Researcher: The site on this target is awkward: a helical face that mixes greasy side chains with lysines, beside a loop that carries acids and aromatic rings. A binder has to bury oil and match charges of both signs on one small surface. The target is a lasso peptide biosynthesis B2 protein from Paenibacillus, and the binder is a nanobody, each numbered sequentially along its chain.

Target sequence: MTLEMPPEIFVMQKGTPMLQLIYALFLLREKKMNEVIEYSLKHKRLNPNLKKFINVTKKMLSVSNNSLINRHLELGCLKRSQILFYLACRYGVCVTLKVGFWHYYDSHNRKVLSGHAWVELDGEPYFESQSIKKYKVSFEAKN

Starting nanobody, the first template: QVQLQESGGGLVQPGGSLRLSCAASGTIFEFSILGWYRQAPGKERELVASITPGGLTRYAESVEGRFTISRDNVKNTLYLQMNSLKPEDTAMYYCRDKVYQSWGQGTQVTVSS

Folding the sequences together gives this model.
């Protein structure tokens, strides 16, 4: 350990779930997917802590369900998946981030692509409320 | 400490029904990925059904349409409703928390005339 603890490590070890969520949102706010993955893998692991991972995840879902707070945070599936991947790396939880697409033809016979991002834990989609079977995976990252 | 305790197994005739229960403690149950597995003598343990926190379910082909997995987050209990039972369903049935990577002790289901 250096003579001083970096702010990120301090927050992730000692902060409340809300502070940890806000810090992750701030840290990742301008990063593209590849940058999120590289950054997360570089600082992969503190002491493994499944409980902290679950508790921050609970806070994220609670915030997503609050319409007033959600207006300011704009937690879509992509940002949510990035935060989950980052937190999994920091707390030593094995996950896979996936991005997939499926297509259909609209009423004017135009091809429409629909994208989705999610995280899998032990081969199962985590915190997804709808089936992800229709998506063809185009990108994945494991930690 | 995570603890998983199965119950509800027994002897039943072909075509009958059983409901398995798995009581859980020591986990944040509502955020667990939960599953039922089974192992017949001389065979490998296989997935029967799983359920995610979001409510997504998955079933082995051999049981789809006959078995239903469900969870009660208030009682911290996982269920498996087993209908139209067949002799090939005879096995030891295990509850698993896939997030905490924990197993129950198992409950025997025997389907025999």
């Amino acid at each position: 350990m250096t003579l001083e603890m970096p702010p990120e490590i301090f927050v992730m070890q000692k902060g409340t779930p809300m502070l940890q969520l806000i810090y992750a949102l701030f840290l990742l706010r301008e990063k593209k997917m590849n940058e999120v993955i590289e950054y997360s893998l570089k600082h992969k692991r503190l002491n493994p802590n499944l409980k902290k991972f679950i508790n921050v995840t609970k806070k994220m879902l609670s915030v997503s369900n609050n319409s007033l707070i959600n207006r300011h945070l704009e937690l879509g599936c992509l940002k949510r998946s990035q935060i989950l991947f980052y937190l999994a790396c920091r707390y030593g939880v094995c996950v896979t981030l996936k991005v997939g697409f499926w297509h259909y033809y609209d009423s004017h016979n135009r091809k429409v692509l629909s994208g989705h991002a999610w995280v899998e834990l032990d081969g199962e989609p985590y915190f997804e409320s709808q089936s992800i079977k229709k998506y063809k995976v185009s990108f994945e990252a494991k930690n | 400490q995570v603890q998983l305790q199965e119950s509800g197994g027994g002897l039943v005739q072909p075509g009958g029904s059983l409901r398995l229960s798995c009581a859980a403690s020591g986990t944040i149950f509502e955020f667990s990925i939960l599953g039922w597995y089974r192992q017949a003598p001389g065979k490998e343990r296989e997935l029967v059904a799983s359920i995610t926190p979001g409510g997504l379910t998955r079933y082995a082909e051999s049981v789809e349409g006959r078995f239903t997995i469900s969870r009660d987050n208030v009682k911290n209990t996982l269920y498996l409703q087993m209908n139209s039972l067949k002799p090939e369903d005879t096995a030891m049935y295990y509850c698993r928390d896939k997030v905490y990577q924990s197993w129950g002790q198992g409950t025997q289901v025997t389907v025999s005339s």

Modeller: Every structure and binding effect here is computed, not measured, and may be wrong. In the starting model, CDR1 lies against the target's helices and nearby loop, CDR2 mostly along the loop, and CDR3 reaches both.

Researcher: Take R58K+V99I first, one mutation in CDR2 and one in CDR3. Both look conservative.

Modeller: The design is predicted to bind far more weakly, so the template stays. In the template, binder R58 forms a salt bridge with target E124, while V99 packs on target L50, L121 and Y126. With both mutations, the model finds no dependable placement for the nanobody. Lysine keeps the positive charge and isoleucine stays greasy, so the contacts don't explain the size of the loss, or which mutation causes it.

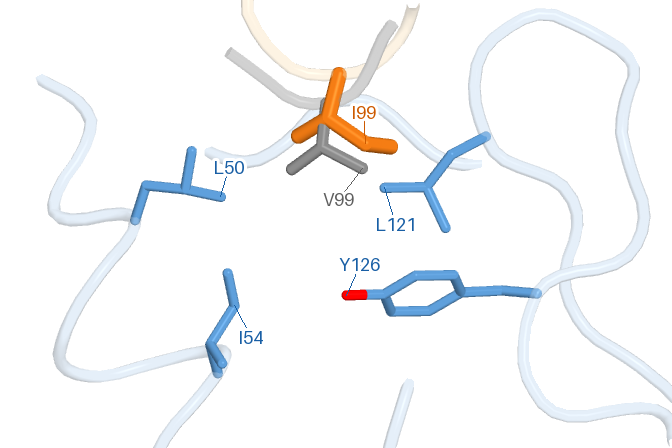
V99I on the binder, with the old side chain in gray, the new one in orange and the target's L50, I54, L121 and Y126 in blue. Dashes in these pictures mark polar contacts in a single prediction; the text counts only contacts that most of the models share.

Researcher: What about F31Y+G54K, in CDR1 and CDR2?

Modeller: It scores level with the template, which is kept. Y31 still packs on target I54, K58 and F127, and its backbone still hydrogen-bonds to Y126, but it loses L61. G54 has almost no contact; K54 packs on target F127, E128 and S129. Meanwhile binder E30 loses its salt bridge with target K58. Gains and losses may simply offset each other.

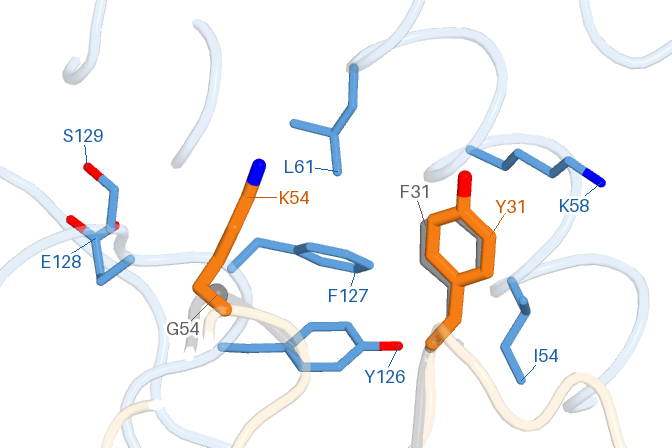
F31Y and G54K on the binder, near the target's I54, K58, L61, Y126, F127, E128 and S129.

Researcher: Now L56F+K98M, in CDR2 and CDR3.

Modeller: This pair is predicted to destabilize the complex severely, and the template is unchanged. L56 packs along the target loop from P125 to S131, and K98 packs on D122 and E124, with a salt bridge to E124. The mutant has no reliable predicted pose. Methionine cannot pair with those acids, which may contribute, but the larger F56 could equally be at fault.

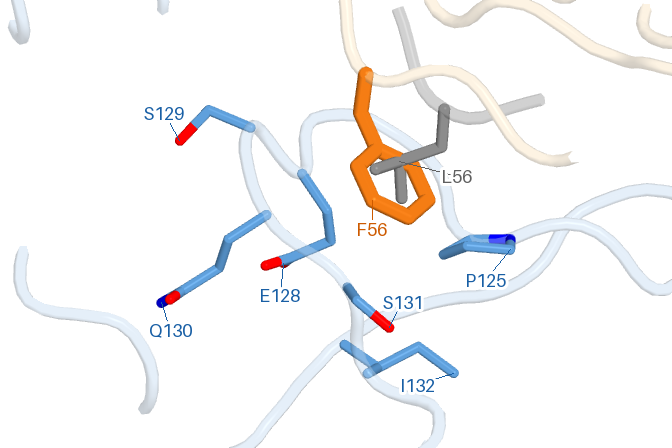
L56F on the binder, beside the target's P125, E128, S129, Q130, S131 and I132.

Researcher: And E30I+L56Y, which touches CDR1 and the same CDR2 leucine?

Modeller: It scores far below the template, which carries on as before. E30 has a salt bridge with target K58 that isoleucine cannot make, and L56 has its greasy contacts along the loop. The prediction no longer settles on a binding mode, so the two effects can't be separated.

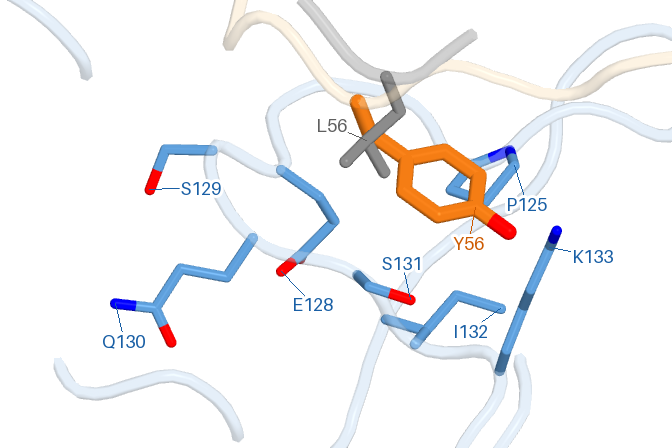
L56Y on the binder, beside the target's P125, E128, S129, Q130, S131, I132 and K133.

Researcher: In CDR3, consider K98P+V99Y, two neighbors changed together.

Modeller: Binding is predicted to weaken drastically; the template remains. K98's charge faces target D122 and E124, and V99 packs on L50, L121 and Y126. The model cannot place the mutant convincingly. Proline has no charge to offer the acids, a likely part of the problem, though V99Y is untested alone.

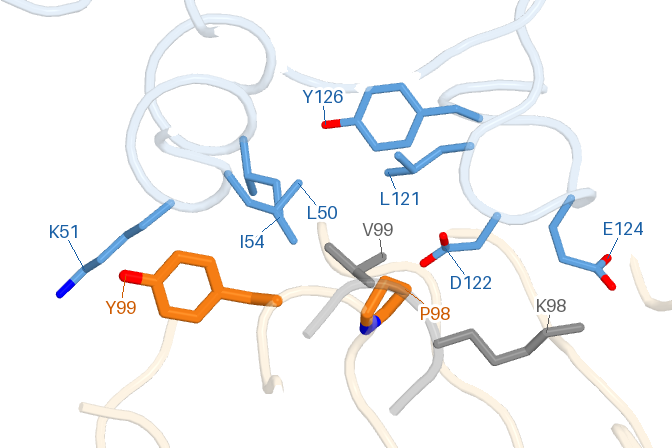
K98P and V99Y on the binder, near the target's L50, K51, I54, L121, D122, E124 and Y126.

Researcher: L56N is a single mutation in CDR2. What does it do?

Modeller: On its own it is predicted to destabilize the complex strongly, so L56 stays in the template. The leucine packs on target P125, E128, S129, Q130 and S131; with asparagine, no trustworthy pose emerges. Asparagine is smaller and polar, so it probably cannot replace that greasy contact.

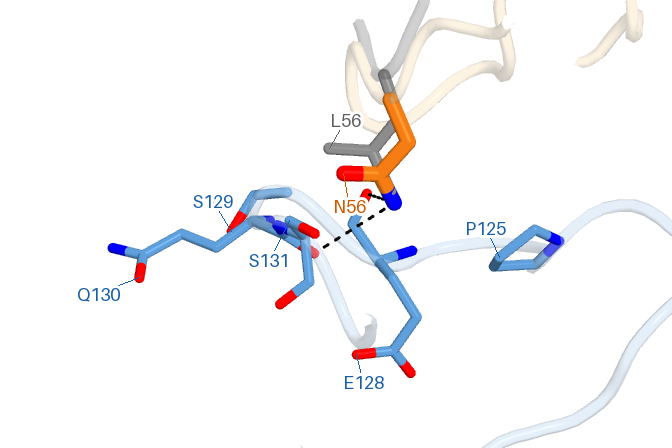
L56N on the binder, beside the target's P125, E128, S129, Q130 and S131.

Researcher: Then I28D+P53Q, in CDR1 and CDR2.

Modeller: This design is predicted to bind more tightly, and both mutations enter the template. I28 packs on target I54; D28 instead packs on K58 and forms a salt bridge with it. Q53 keeps P53's contact with Y126 but drops F127. Elsewhere, E30 loses its salt bridge with K58, F31 its backbone hydrogen bond to Y126, and V99 its contact with L50. An acid facing a lysine is a plausible source of the gain, but the pair was not split.

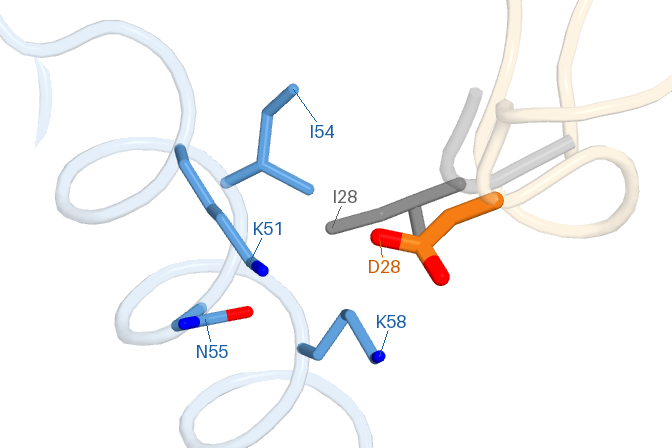
I28D on the binder, near the target's K51, I54, N55 and K58.

Researcher: With that template, what happens with K98P alone?

Modeller: It is predicted to bind far more weakly, and K98 is retained. Here the lysine side chain hydrogen-bonds to the backbone of target D122 and forms salt bridges with D122 and E124. The proline version has no stable predicted placement. Losing a charged, hydrogen-bonding side chain beside two acids is the likely reason.

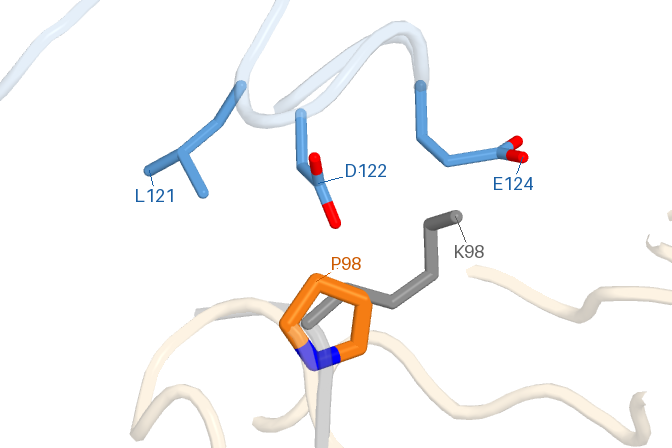
K98P on the binder, near the target's L121, D122 and E124.

Researcher: F31Y+I33V changes two CDR1 residues. How does it fare?

Modeller: It scores below the template, which is not replaced. Yet Y31 packs on target K58 and L61 as F31 does, V33 keeps I33's contacts with E124 and Y126, and D28 even gains I54. The contacts don't account for the loss, and neither mutation can be singled out.

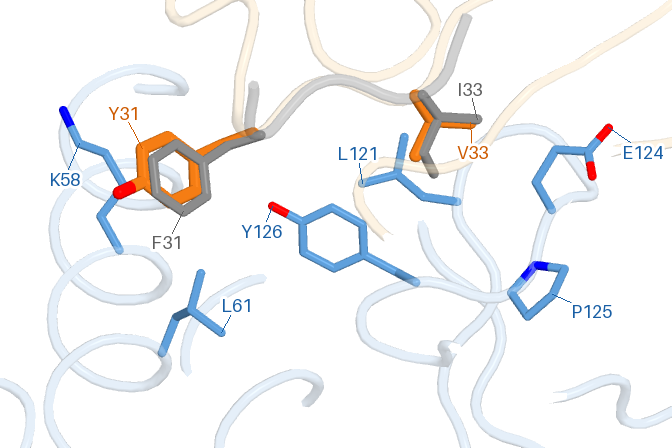
F31Y and I33V on the binder, near the target's K58, L61, L121, E124, P125 and Y126.

Researcher: Next, G54F in CDR2, by itself.

Modeller: It is predicted to strengthen binding greatly, and F54 joins D28 and Q53 in the template. G54 hardly meets the target, whereas F54 packs on L61, F127, E128 and S129. D28 also gains contact with I54, and V99 regains L50. A large aromatic side chain probably buries greasy surface that glycine leaves open.

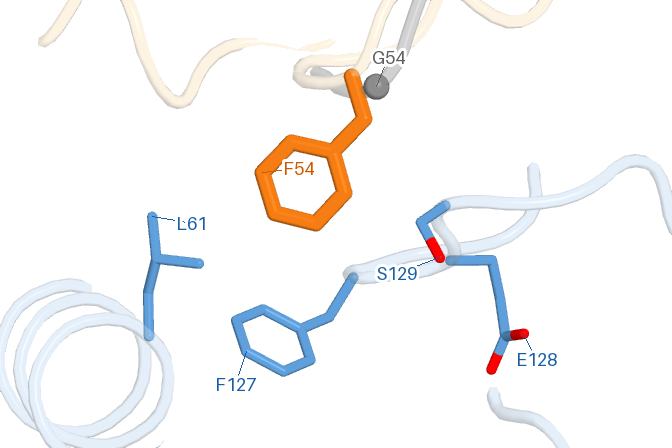
G54F on the binder, near the target's L61, F127, E128 and S129.

Researcher: What if that residue becomes histidine, in F54H+K98N?

Modeller: The complex is predicted to be far less stable, so F54 and K98 both stay. H54 keeps F127, E128 and S129 and adds a hydrogen bond to the backbone of E128, but loses L61. N98 still hydrogen-bonds to D122, but loses both its packing on E124 and its salt bridge there. Binder T52 and L56 lose loop contacts too. Less greasy contact and a lost charge could both matter; the design doesn't separate them.

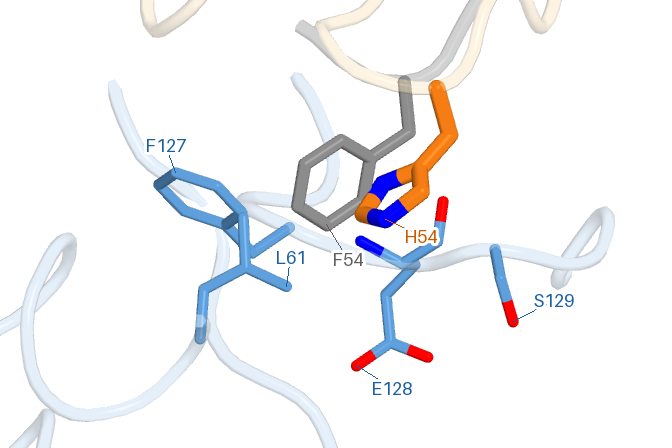
F54H on the binder, near the target's L61, F127, E128 and S129.

Researcher: F31M+I33V returns to CDR1 with a flexible, greasy side chain at 31.

Modeller: No real change is predicted, and the template holds. F31 packs on target T57, K58 and L61; M31 trades L61 for I54. V33 keeps E124 and Y126, and E30 regains its salt bridge with K58. Methionine is still greasy, which may be enough here.

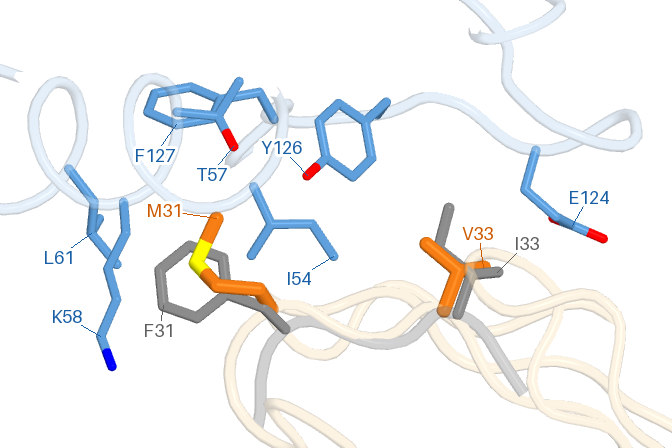
F31M and I33V on the binder, near the target's I54, T57, K58, L61, E124, Y126 and F127.

Researcher: And Y100S in CDR3, trading a large ring for a small polar group?

Modeller: It scores about even with the template, which keeps Y100. The tyrosine packs on target L50 and I54, while S100 makes only marginal contact with L50. The ring's contacts apparently contribute little to the predicted binding.

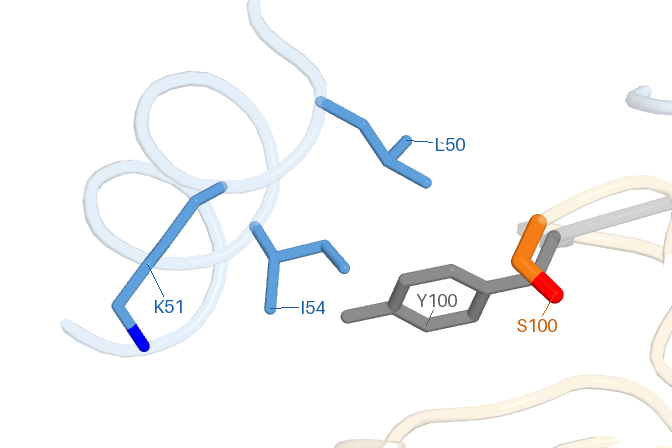
Y100S on the binder, near the target's L50, K51 and I54.

Researcher: R58Y+R96H removes an arginine from CDR2 and another from CDR3.

Modeller: It is predicted to weaken binding, so both arginines remain. R58 has a salt bridge with target E124, and R96 one with D122. Y58 finds no lasting contact, and H96 only grazes D122. K98 shifts its salt bridge from E124 to D122, and Q101 gains a hydrogen bond there, but this doesn't seem to compensate for the lost charge pairs.

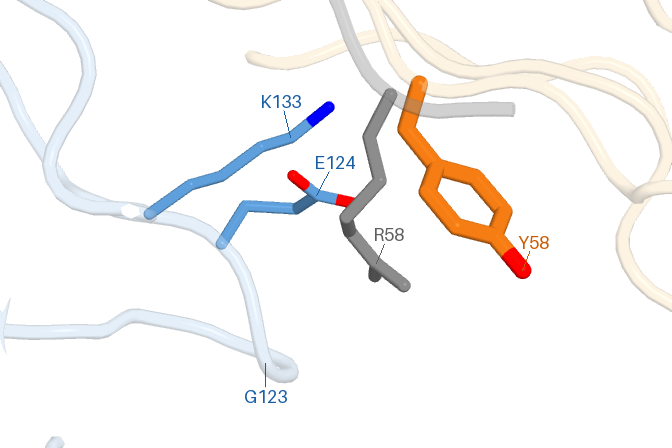
R58Y on the binder, near the target's G123, E124 and K133.

Researcher: T57Q+K98H, in CDR2 and CDR3?

Modeller: The prediction is essentially neutral, and the template is kept. T57 lies at the edge, near target K133, and Q57 makes no steady contact. H98 loses the salt bridge with E124 but still packs on D122 and E124 and hydrogen-bonds to D122. That remaining polar contact may be why histidine is tolerated where proline is not.

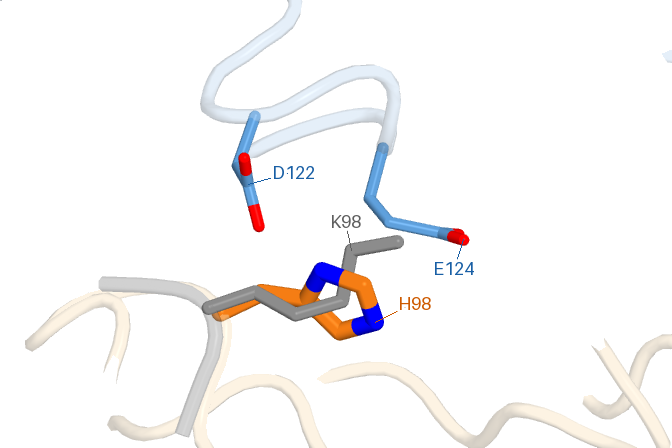
K98H on the binder, near the target's D122 and E124.

Researcher: Last, V99F in CDR3, alone.

Modeller: It scores much the same as the template, so V99 stays. V99 packs on target L50 and I54; F99 keeps both and adds the target's F53 and L121. The added greasy contact brings no clear predicted benefit.

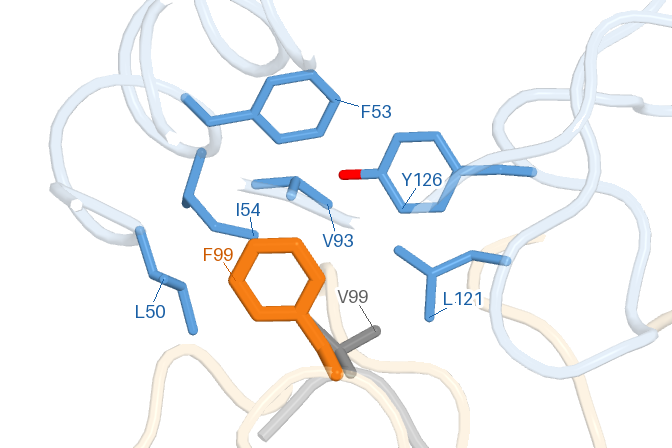
V99F on the binder, near the target's L50, F53, I54, V93, L121 and Y126.

Researcher: So which design is the overall best?

Modeller: The one carrying I28D+P53Q+G54F, predicted to bind far more tightly than the starting nanobody.

Final nanobody: QVQLQESGGGLVQPGGSLRLSCAASGTDFEFSILGWYRQAPGKERELVASITQFGLTRYAESVEGRFTISRDNVKNTLYLQMNSLKPEDTAMYYCRDKVYQSWGQGTQVTVSS

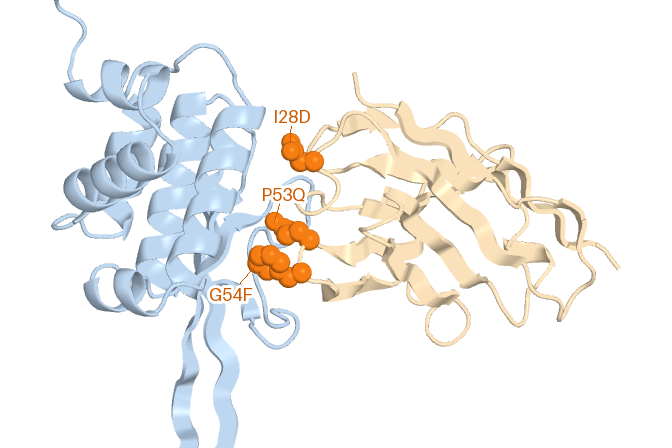
The whole final complex, with the target in pale blue, the binder in pale orange and the mutated side chains D28, Q53 and F54 as orange spheres.

Researcher: What does this target want from a binder?

Modeller: The predictions favor a large aromatic at 54, packed against target L61 and F127. Lysine there, tested with F31Y, brings no gain, and histidine, tested with K98N, accompanies a large loss.

They favor leucine at 56 along the loop. Asparagine fails alone; phenylalanine and tyrosine fail only in pairs, so the case against them is weaker.

At 98, keep a side chain that can make polar contact with D122 and E124. Lysine does this, histidine seems acceptable, and proline is to be avoided. Arginines at 58 and 96 suit the same acids, though neither was tested alone.

An acid at 28 suits the helix lysines, K51 and K58, but its benefit is not separated from that of P53Q.

Other positions look more forgiving. Position 31 accepts methionine and, in one pairing, tyrosine; 33 accepts valine alongside M31; 99 accepts phenylalanine; and 100 accepts even serine. More contact is not always better: what the predictions reward is greasy bulk against L61 and F127, and charges that meet their opposites.